# Minibinder design against a 3-oxoacyl-ACP reductase

The target is a 3-oxoacyl-ACP reductase from Alphaproteobacteria, an enzyme of fatty acid synthesis; the sequence used may cover only one domain.

Target sequence: MIGLTRTLAREFGPDRIRVNAIAPGWVLTERQKKLWVTPESLAAHLSRQCLPDPIEPADMAGAVLFLASAASRMMTSQTLILDGGYISS

Starting binder, 72 residues: QLELSGISIIRFPFKGFYPGGFYREIPASLLINPPDGVDDFEVDPDASEEEKEDAKALLREVVKEIRKILAQ

Structure prediction before any mutation:
């Protein structure tokens, strides 16, 4: 996935099209809460995140807007990992 | 205010608890100002139906949150 982002950024850069990725951690959408969240699974997951809060869709929205805006005009070929600092073994 | 600059393509490579989810490239404009309805997101055709629904649900909620931010 990171290689594809770099390849596309290189291909489209001359046209001033930026290509970046957002790699989310466990984002608690309503669907995730309904189907996959239990107190036990959430506690286990949060114990491996650096930040103590679950990730929410609004956290992704800010990253999308940042990457779409002039604030990131010199960012291309990058991957933003938004996982609360999740550390797997 | 937020200035959209050029065309930006955003990819959502799956990590963590979105098992097997492969996201296709999504122009940022589709997330920011989609056509009526947001169920038209094209996701990885090789994903299982459950993975596709997980991905679409995430994208739908992200669109809602973006609209909230832009309405402020």
């Amino acid at each position: 996935m990171i290689g594809l982002t770099r390849t596309l950024a290189r291909e489209f850069g001359p046209d001033r099209i930026r290509v970046n990725a957002i790699a989310p951690g466990w984002v608690l959408t309503e669907r995730q809460k309904k189907l996959w969240v239990t107190p036990e699974s959430l506690a286990a997951h949060l114990s491996r995140q650096c930040l103590p809060d679950p990730i929410e869709p609004a956290d992704m929205a800010g990253a999308v807007l940042f990457l779409a805006s002039a604030a990131s005009r010199m960012m291309t070929s990058q991957t933003l990992i938004l996982d609360g600092g999740y550390i797997s073994s | 205010q937020l200035e959209l600059s050029g065309i930006s393509i955003i990819r959502f490579p799956f990590k963590g608890f979105y098992p097997g989810g492969f996201y296709r490239e999504i122009p940022a404009s589709l997330l920011i100002n989609p056509p009526d309805g947001v169920d038209d997101f094209e996701v990885d055709p090789d994903a299982s139906e459950e993975e596709k629904e997980d991905a679409k649900a995430l994208l739908r909620e992200v669109v809602k949150e973006i609209r909230k931010i832009l309405a402020q």

The site combines a strand, target Arg18 to Pro24, with the helices and loops around it. The starting binder pairs its first strand with that strand and lays its helix across target Thr29 to Arg31 and Pro57 to Leu65. Every structure and binding effect described here is computed, not measured. Each design is made from the running best and compared with it.

## The binder's loop and strands

The first design is Phe17Lys + Glu53Phe + Ala57Thr. Binder Phe17 rests on target Trp26, His45 and Tyr86, Glu53 grazes target Arg31, and Ala57 packs against that arginine. With these swaps, predicted affinity falls. Lys17 finds no steady partner, while Phe53 takes up the packing on Arg31 that Thr57 mostly gives up. Losing the aromatic contact is a plausible cause, though the swaps are not separated.

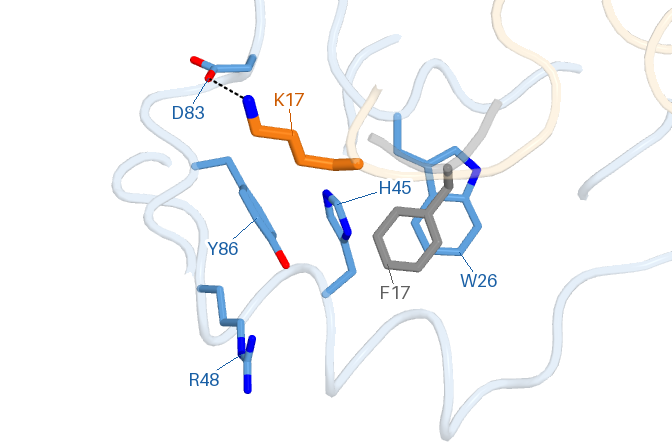
Phe17Lys beside target Trp26, His45 and Tyr86, with the old side chain gray, the new one orange and target residues blue. The close-ups each come from a single predicted structure, whose polar contacts are dashed; a bond that most other predictions lack is treated as absent in the text.

Next is Ile7Gln + Tyr18Thr + Asp54Val. Binder Ile7 lies on target Ile17, Tyr18 touches target Gln32 and hydrogen-bonds to the backbone of target Val27, and Asp54 forms a salt bridge with target Arg31. If these swaps are made, the binder is predicted to bind worse. Gln7 keeps the old contacts, but Thr18 and Val54 hold nothing steadily. The shorter side chain at 18 and the missing charge at 54 could each contribute.

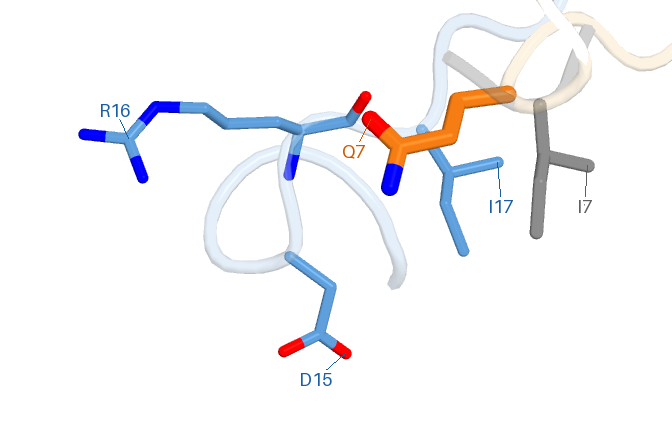
Ile7Gln near target Asp15, Arg16 and Ile17.

Phe12Met replaces a binder ring that sits on target Ile22 and Met60. The binder is expected to bind about as tightly. Methionine settles against target Pro24 instead, suggesting that a flexible nonpolar chain can stand in for the ring.

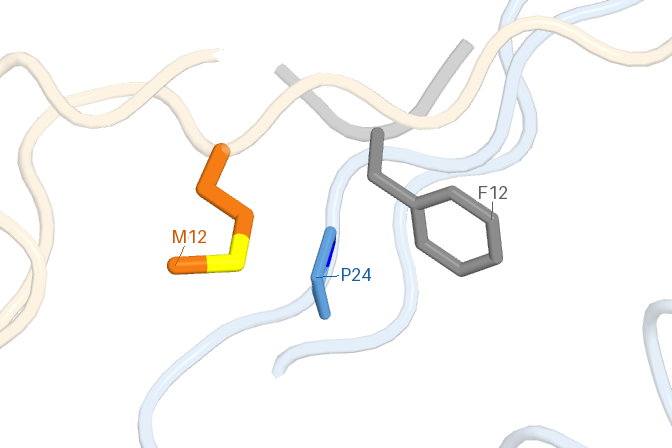
Phe12Met beside target Pro24, with the old binder laid onto the new pose.

In Ile32Val + Asn33Pro, binder Ile32 starts on target Leu65 and Asn33 has no steady contact. The computed result is that this binder should bind about as avidly as the running best. Val32 meets target Ala68, and Pro33 stays unengaged. Along the first strand, binder Ser8, Ile9 and Ile10 gain packing while Ile7 loses its hold, so the changes may cancel.

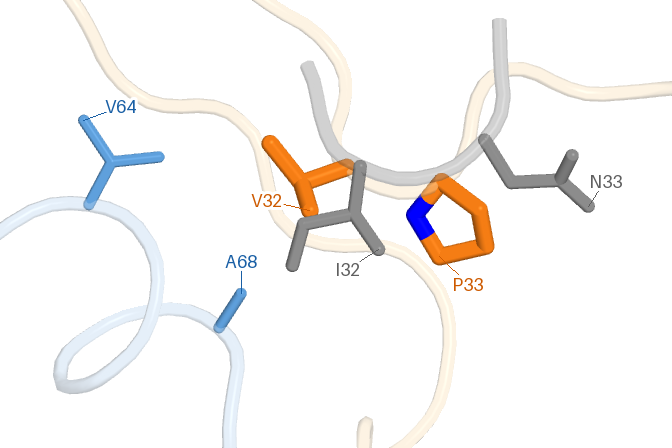
Ile32Val + Asn33Pro near target Val64 and Ala68, with the old binder laid onto the new pose.

## The strand pairing and its surroundings

Pro13Leu + Leu58Phe changes both strand and helix. Binder Pro13 touches target Met1, Ala21 and Ala23, and Leu58 touches target Val27 and Thr29. The prediction: likely a better binder than the running best. Leu13 keeps both alanine contacts and adds a backbone hydrogen bond with target Ile22, plausibly because leucine has the amide hydrogen that proline lacks. Phe58 keeps the old partners and also reaches target Pro24 and Met60, a nonpolar surface suited to a larger ring. Either swap could be responsible, and both are carried forward in the new running best.

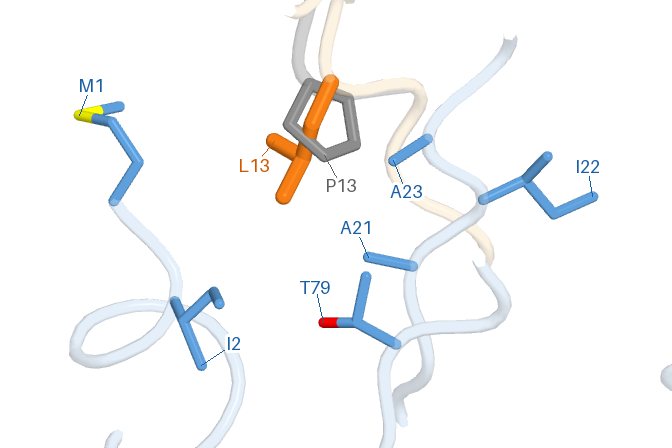
Pro13Leu among target Met1, Ala21, Ile22 and Ala23.

Phe12His + Tyr18Phe alters two binder rings. Phe12 now rests on target Ile22, while Tyr18 touches target Gln32 and bonds to the target's Val27 backbone. With this pair, modelled affinity falls. His12 only brushes Ile22, and Phe18, lacking the hydroxyl, has no steady contact. A polar ring on a nonpolar surface and a lost hydrogen bond are both reasonable explanations.

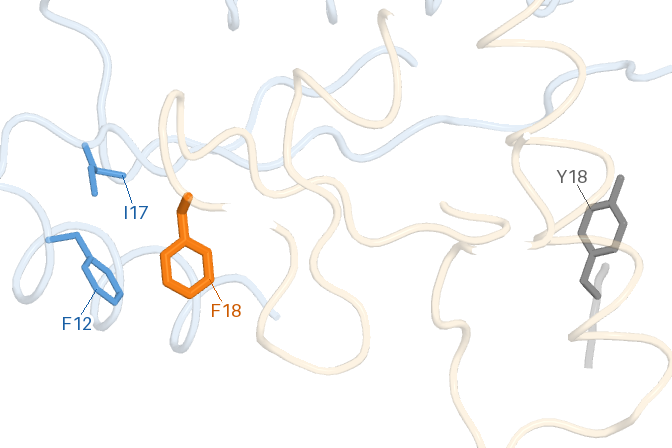
Tyr18Phe near target Phe12 and Ile17, with the old binder laid onto the new pose.

Gln1Leu changes the binder's first residue, which only skims target Ser69 and Ala70. If it is made, the binder is predicted to bind about equally well. Leu1 makes no lasting contact, as might be expected of a loose chain end.

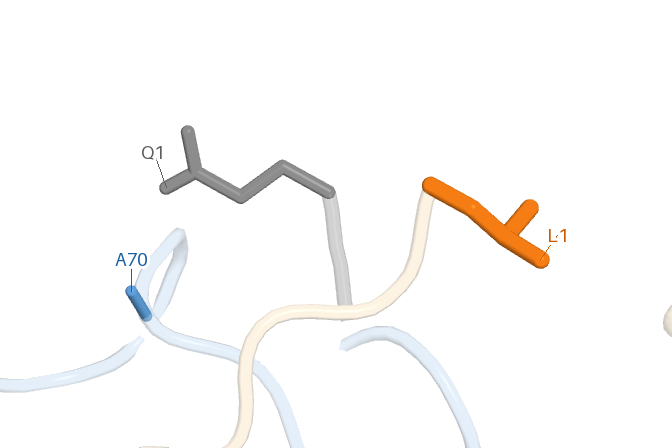
Gln1Leu near target Ala70.

Phe12Gln changes only the binder residue lying on target Ile22. The binder is expected to bind less tightly. Gln12 hardly reaches target Pro24, and nearby packing also goes: binder Leu13 leaves target Ala21 and Ala23, and binder Arg11 no longer packs on target Thr5. Since the similarly sized methionine is tolerated, polarity is the likelier problem.

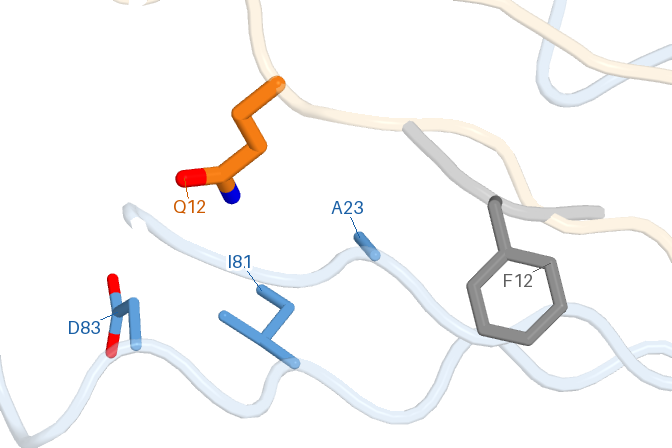
Phe12Gln near target Ala23, Ile81 and Asp83, with the old binder laid onto the new pose.

## The binder's helix

In Lys15Arg + Glu65Leu + Ile66Thr, binder Lys15 begins without a steady partner, Glu65 lies on target Pro57 and Ala58, and Ile66 on target Ala61, Val64 and Leu65. By the model, this binder should bind less avidly than the running best. Arg15 gains packing on target Ala23 and a salt bridge with target Asp83, and Leu65 and Thr66 in the binder keep their predecessors' partners. However, binder Phe58, Glu61 and Val62 each lose some packing. Threonine, polar and a weak helix former, may suit this nonpolar face poorly, but it is not tested alone.

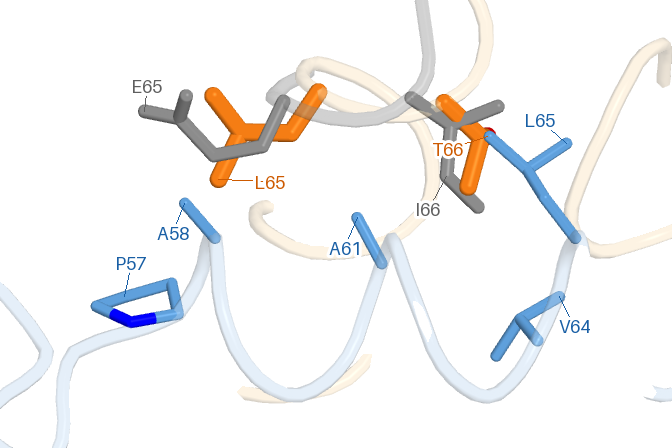
Ile66Thr + Glu65Leu against target Pro57, Ala58, Ala61, Val64 and Leu65.

Gln1Phe + Phe12Tyr + Glu61Arg follows. Binder Gln1 skims target Ser69 and Ala70, and Phe12 lies on target Ile22. Binder Glu61 packs against target Thr29, Glu30 and Pro57 and hydrogen-bonds to the Glu30 backbone. The prediction: likely a far poorer binder than the running best. Phe1 is unengaged, Tyr12 touches target Ile22 and Val64, and Arg61 retains only Pro57. Neighboring helix residues also lose packing on target Thr29, Arg31 and Pro57. Arginine cannot replace a carboxylate as a hydrogen-bond acceptor, which makes it a strong suspect, although the tyrosine hydroxyl may add to the cost.

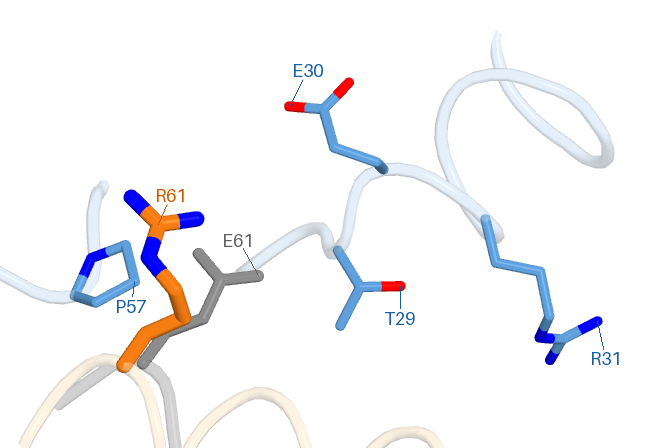
Glu61Arg beside target Thr29, Glu30, Arg31 and Pro57.

Leu70Val shortens a binder residue that packs on target Leu65. With it, predicted affinity stays about where it was. Valine barely reaches Leu65, so this contact at the helix end probably matters little.

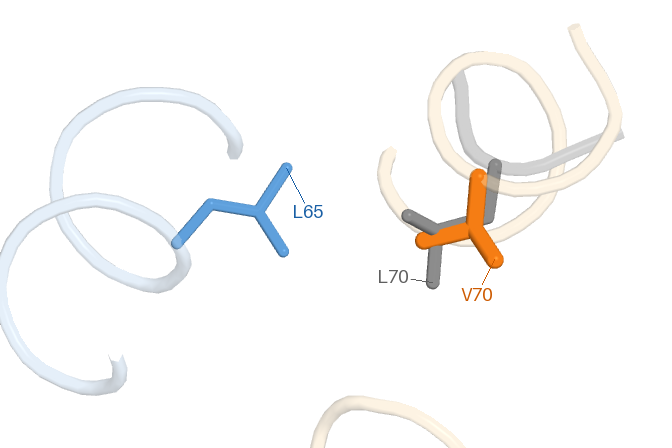
Leu70Val beside target Leu65.

Glu53Leu replaces a binder residue now lying against target Arg31. If it is made, modelled binding is about equally good. Leucine also packs on the arginine, and binder Glu50 forms a salt bridge with it. A charge at 53 seems dispensable with other acids close by.

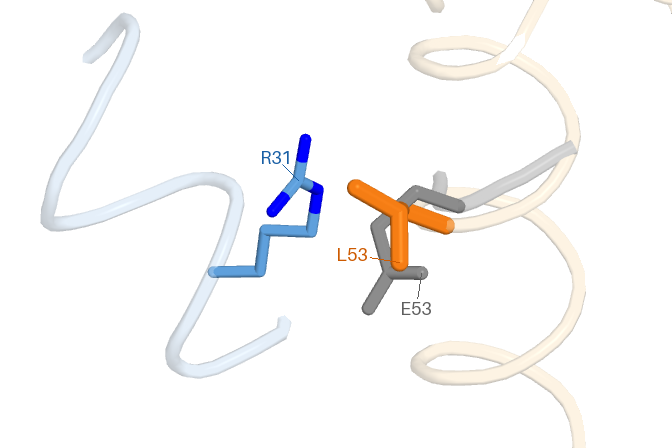
Glu53Leu beside target Arg31.

## The N-terminus and first strand

Gln1Ser returns to the binder residue that grazes target Ser69 and Ala70. The binder is expected to bind just about as tightly. Ser1 has no steady partner, and binder Leu13 picks up target Met1. As with leucine, the first position appears to contribute little.

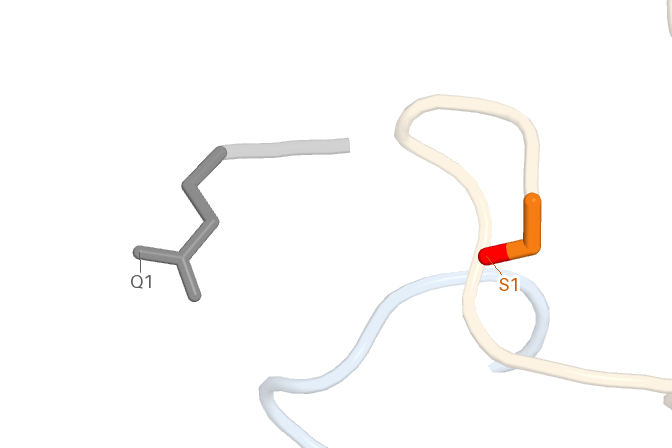
Gln1Ser, with the old binder laid onto the new pose and no target residue close enough to draw.

Ile7Met changes a binder residue that packs on target Ile17 and pairs its backbone with target Arg18. In the model, this binder should bind about as avidly as the running best. Methionine preserves both interactions, so branching is apparently unnecessary here.

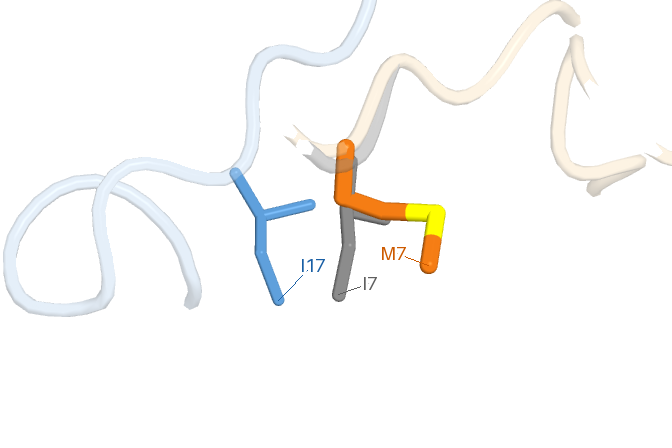
Ile7Met beside target Ile17.

In Phe12Trp + Asp54Phe, binder Phe12 starts on target Ile22, and Asp54 packs on target Arg31 and forms a salt bridge with it. The prediction: likely on par with the running best. Trp12 spreads over target Ile22, Pro24, Met60 and Val64, while Phe54 turns to target Thr29 and Gln32. Broader nonpolar packing may offset the lost salt bridge, or neither change may matter much.

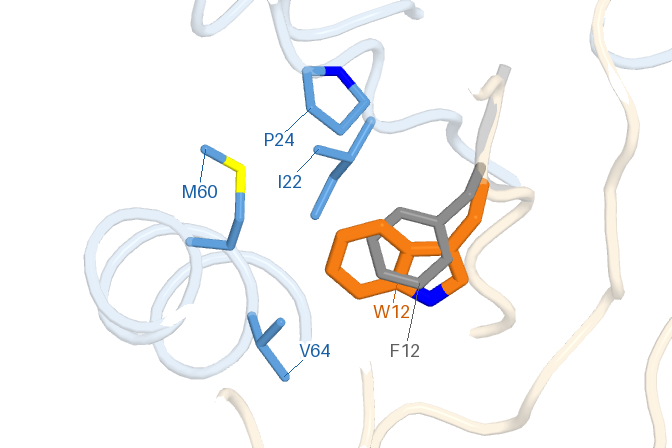
Phe12Trp among target Ile22, Pro24, Met60 and Val64.

Lys15Pro replaces a binder residue with no steady target contact. With it, computed affinity is essentially unchanged. Proline is equally unengaged, and this position probably lies beyond the paired stretch where an amide hydrogen is useful.

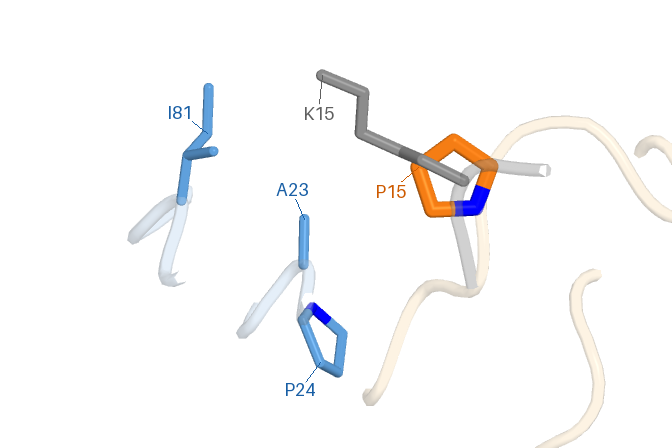
Lys15Pro near target Ala23, Pro24 and Ile81.

## The target helices flanking the strand

In Arg11Lys + Pro27Lys + Ile32Val, binder Arg11 packs on target Leu4, Thr5 and Ala21, hydrogen-bonds to Thr5 and the Met1 backbone, and pairs with target Asn20 and Ile22. Binder Pro27 has no steady contact, and Ile32 lies on target Leu65. If these swaps are made, the binder is predicted to bind better. Lys11 keeps the backbone pairing and packs on target Leu8 and Ala21, but gives up arginine's side-chain hydrogen bonds. Lys27 reaches target Leu4, and Val32 meets target Ala68. The lysines' carbon chains may suit these leucines. Ile32Val changes little when paired with Asn33Pro, which hints at the lysines without isolating either. All three swaps enter the running best.

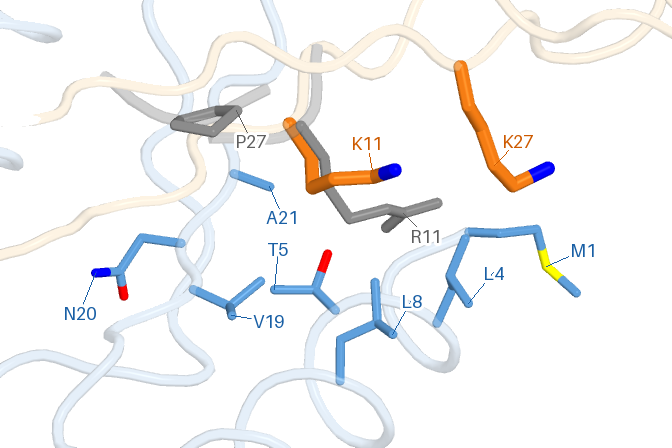
Arg11Lys + Pro27Lys near target Met1, Leu4, Thr5, Leu8 and Ala21.

Ile66Leu changes the binder residue resting on target Ala61, Val64 and Leu65. The binder is expected to bind more tightly, and the swap is kept. Leu66 touches only target Leu65, while binder Val62, Lys11 and Ser5 gain packing on target Ala61, Thr5 and Ser69, respectively. Backbone bonds to target Arg18 and Ala70 are lost from binder Ile7 and Glu3. These contacts do not readily explain the gain; leucine's stronger preference for helices is one possibility.

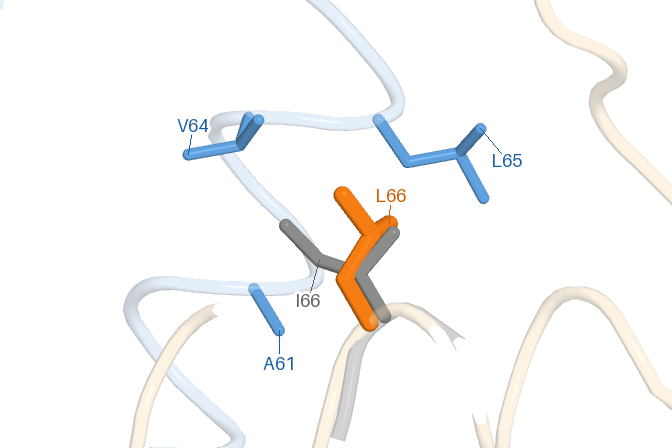
Ile66Leu beside target Ala61, Val64 and Leu65.

## What the target wants

That design is the best overall, carrying Arg11Lys + Pro13Leu + Pro27Lys + Ile32Val + Leu58Phe + Ile66Leu. It is predicted to bind far better than the start, with a confidently modelled interface.

Final binder: QLELSGISIIKFLFKGFYPGGFYREIKASLLVNPPDGVDDFEVDPDASEEEKEDAKAFLREVVKELRKILAQ

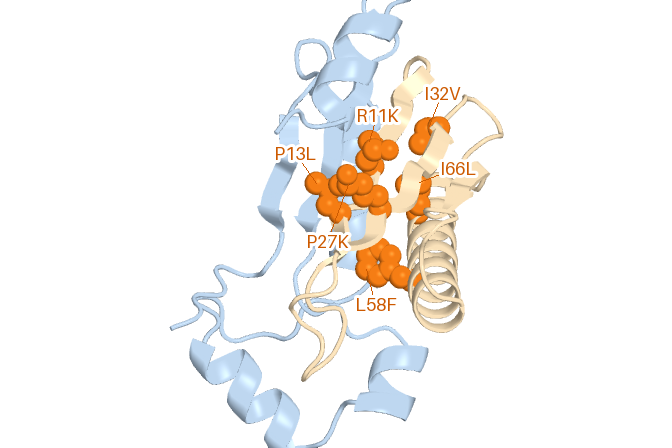
The final complex, with the target pale blue, the binder pale orange and side chains that differ from the start as orange spheres.

The predictions favor a binder strand whose positions 9, 11 and 13 pair with the backbone of target Arg18, Asn20 and Ile22. Binder Ile9, Ile10 and Leu13 supply nonpolar packing, and position 12 prefers a large nonpolar side chain: phenylalanine, methionine or, in one combination, tryptophan. Lysine at binder 11 and 27 belongs to a favored combination, though Lys27 has no steady contact in the final model.

On the binder's helix, the predictions favor phenylalanine at 58 over target Pro24, Val27 and Met60, leucine at 66 on target Leu65, and glutamate at 61 bonded to the target's Glu30 backbone. Binder Asp54 retains its salt bridge with target Arg31 but can be replaced in at least one setting. Binder positions 1, 7, 15, 53 and 70 tolerate the single swaps tried.

The clearest thing to avoid is glutamine at binder 12, and probably polar side chains there generally. Arginine at 61, threonine at 66 and removal of Phe17 or Tyr18 also call for caution. Each appears only in combinations predicted to bind worse, so the individual costs are uncertain, especially for Phe17 and Tyr18, which make no steady contact in the final model.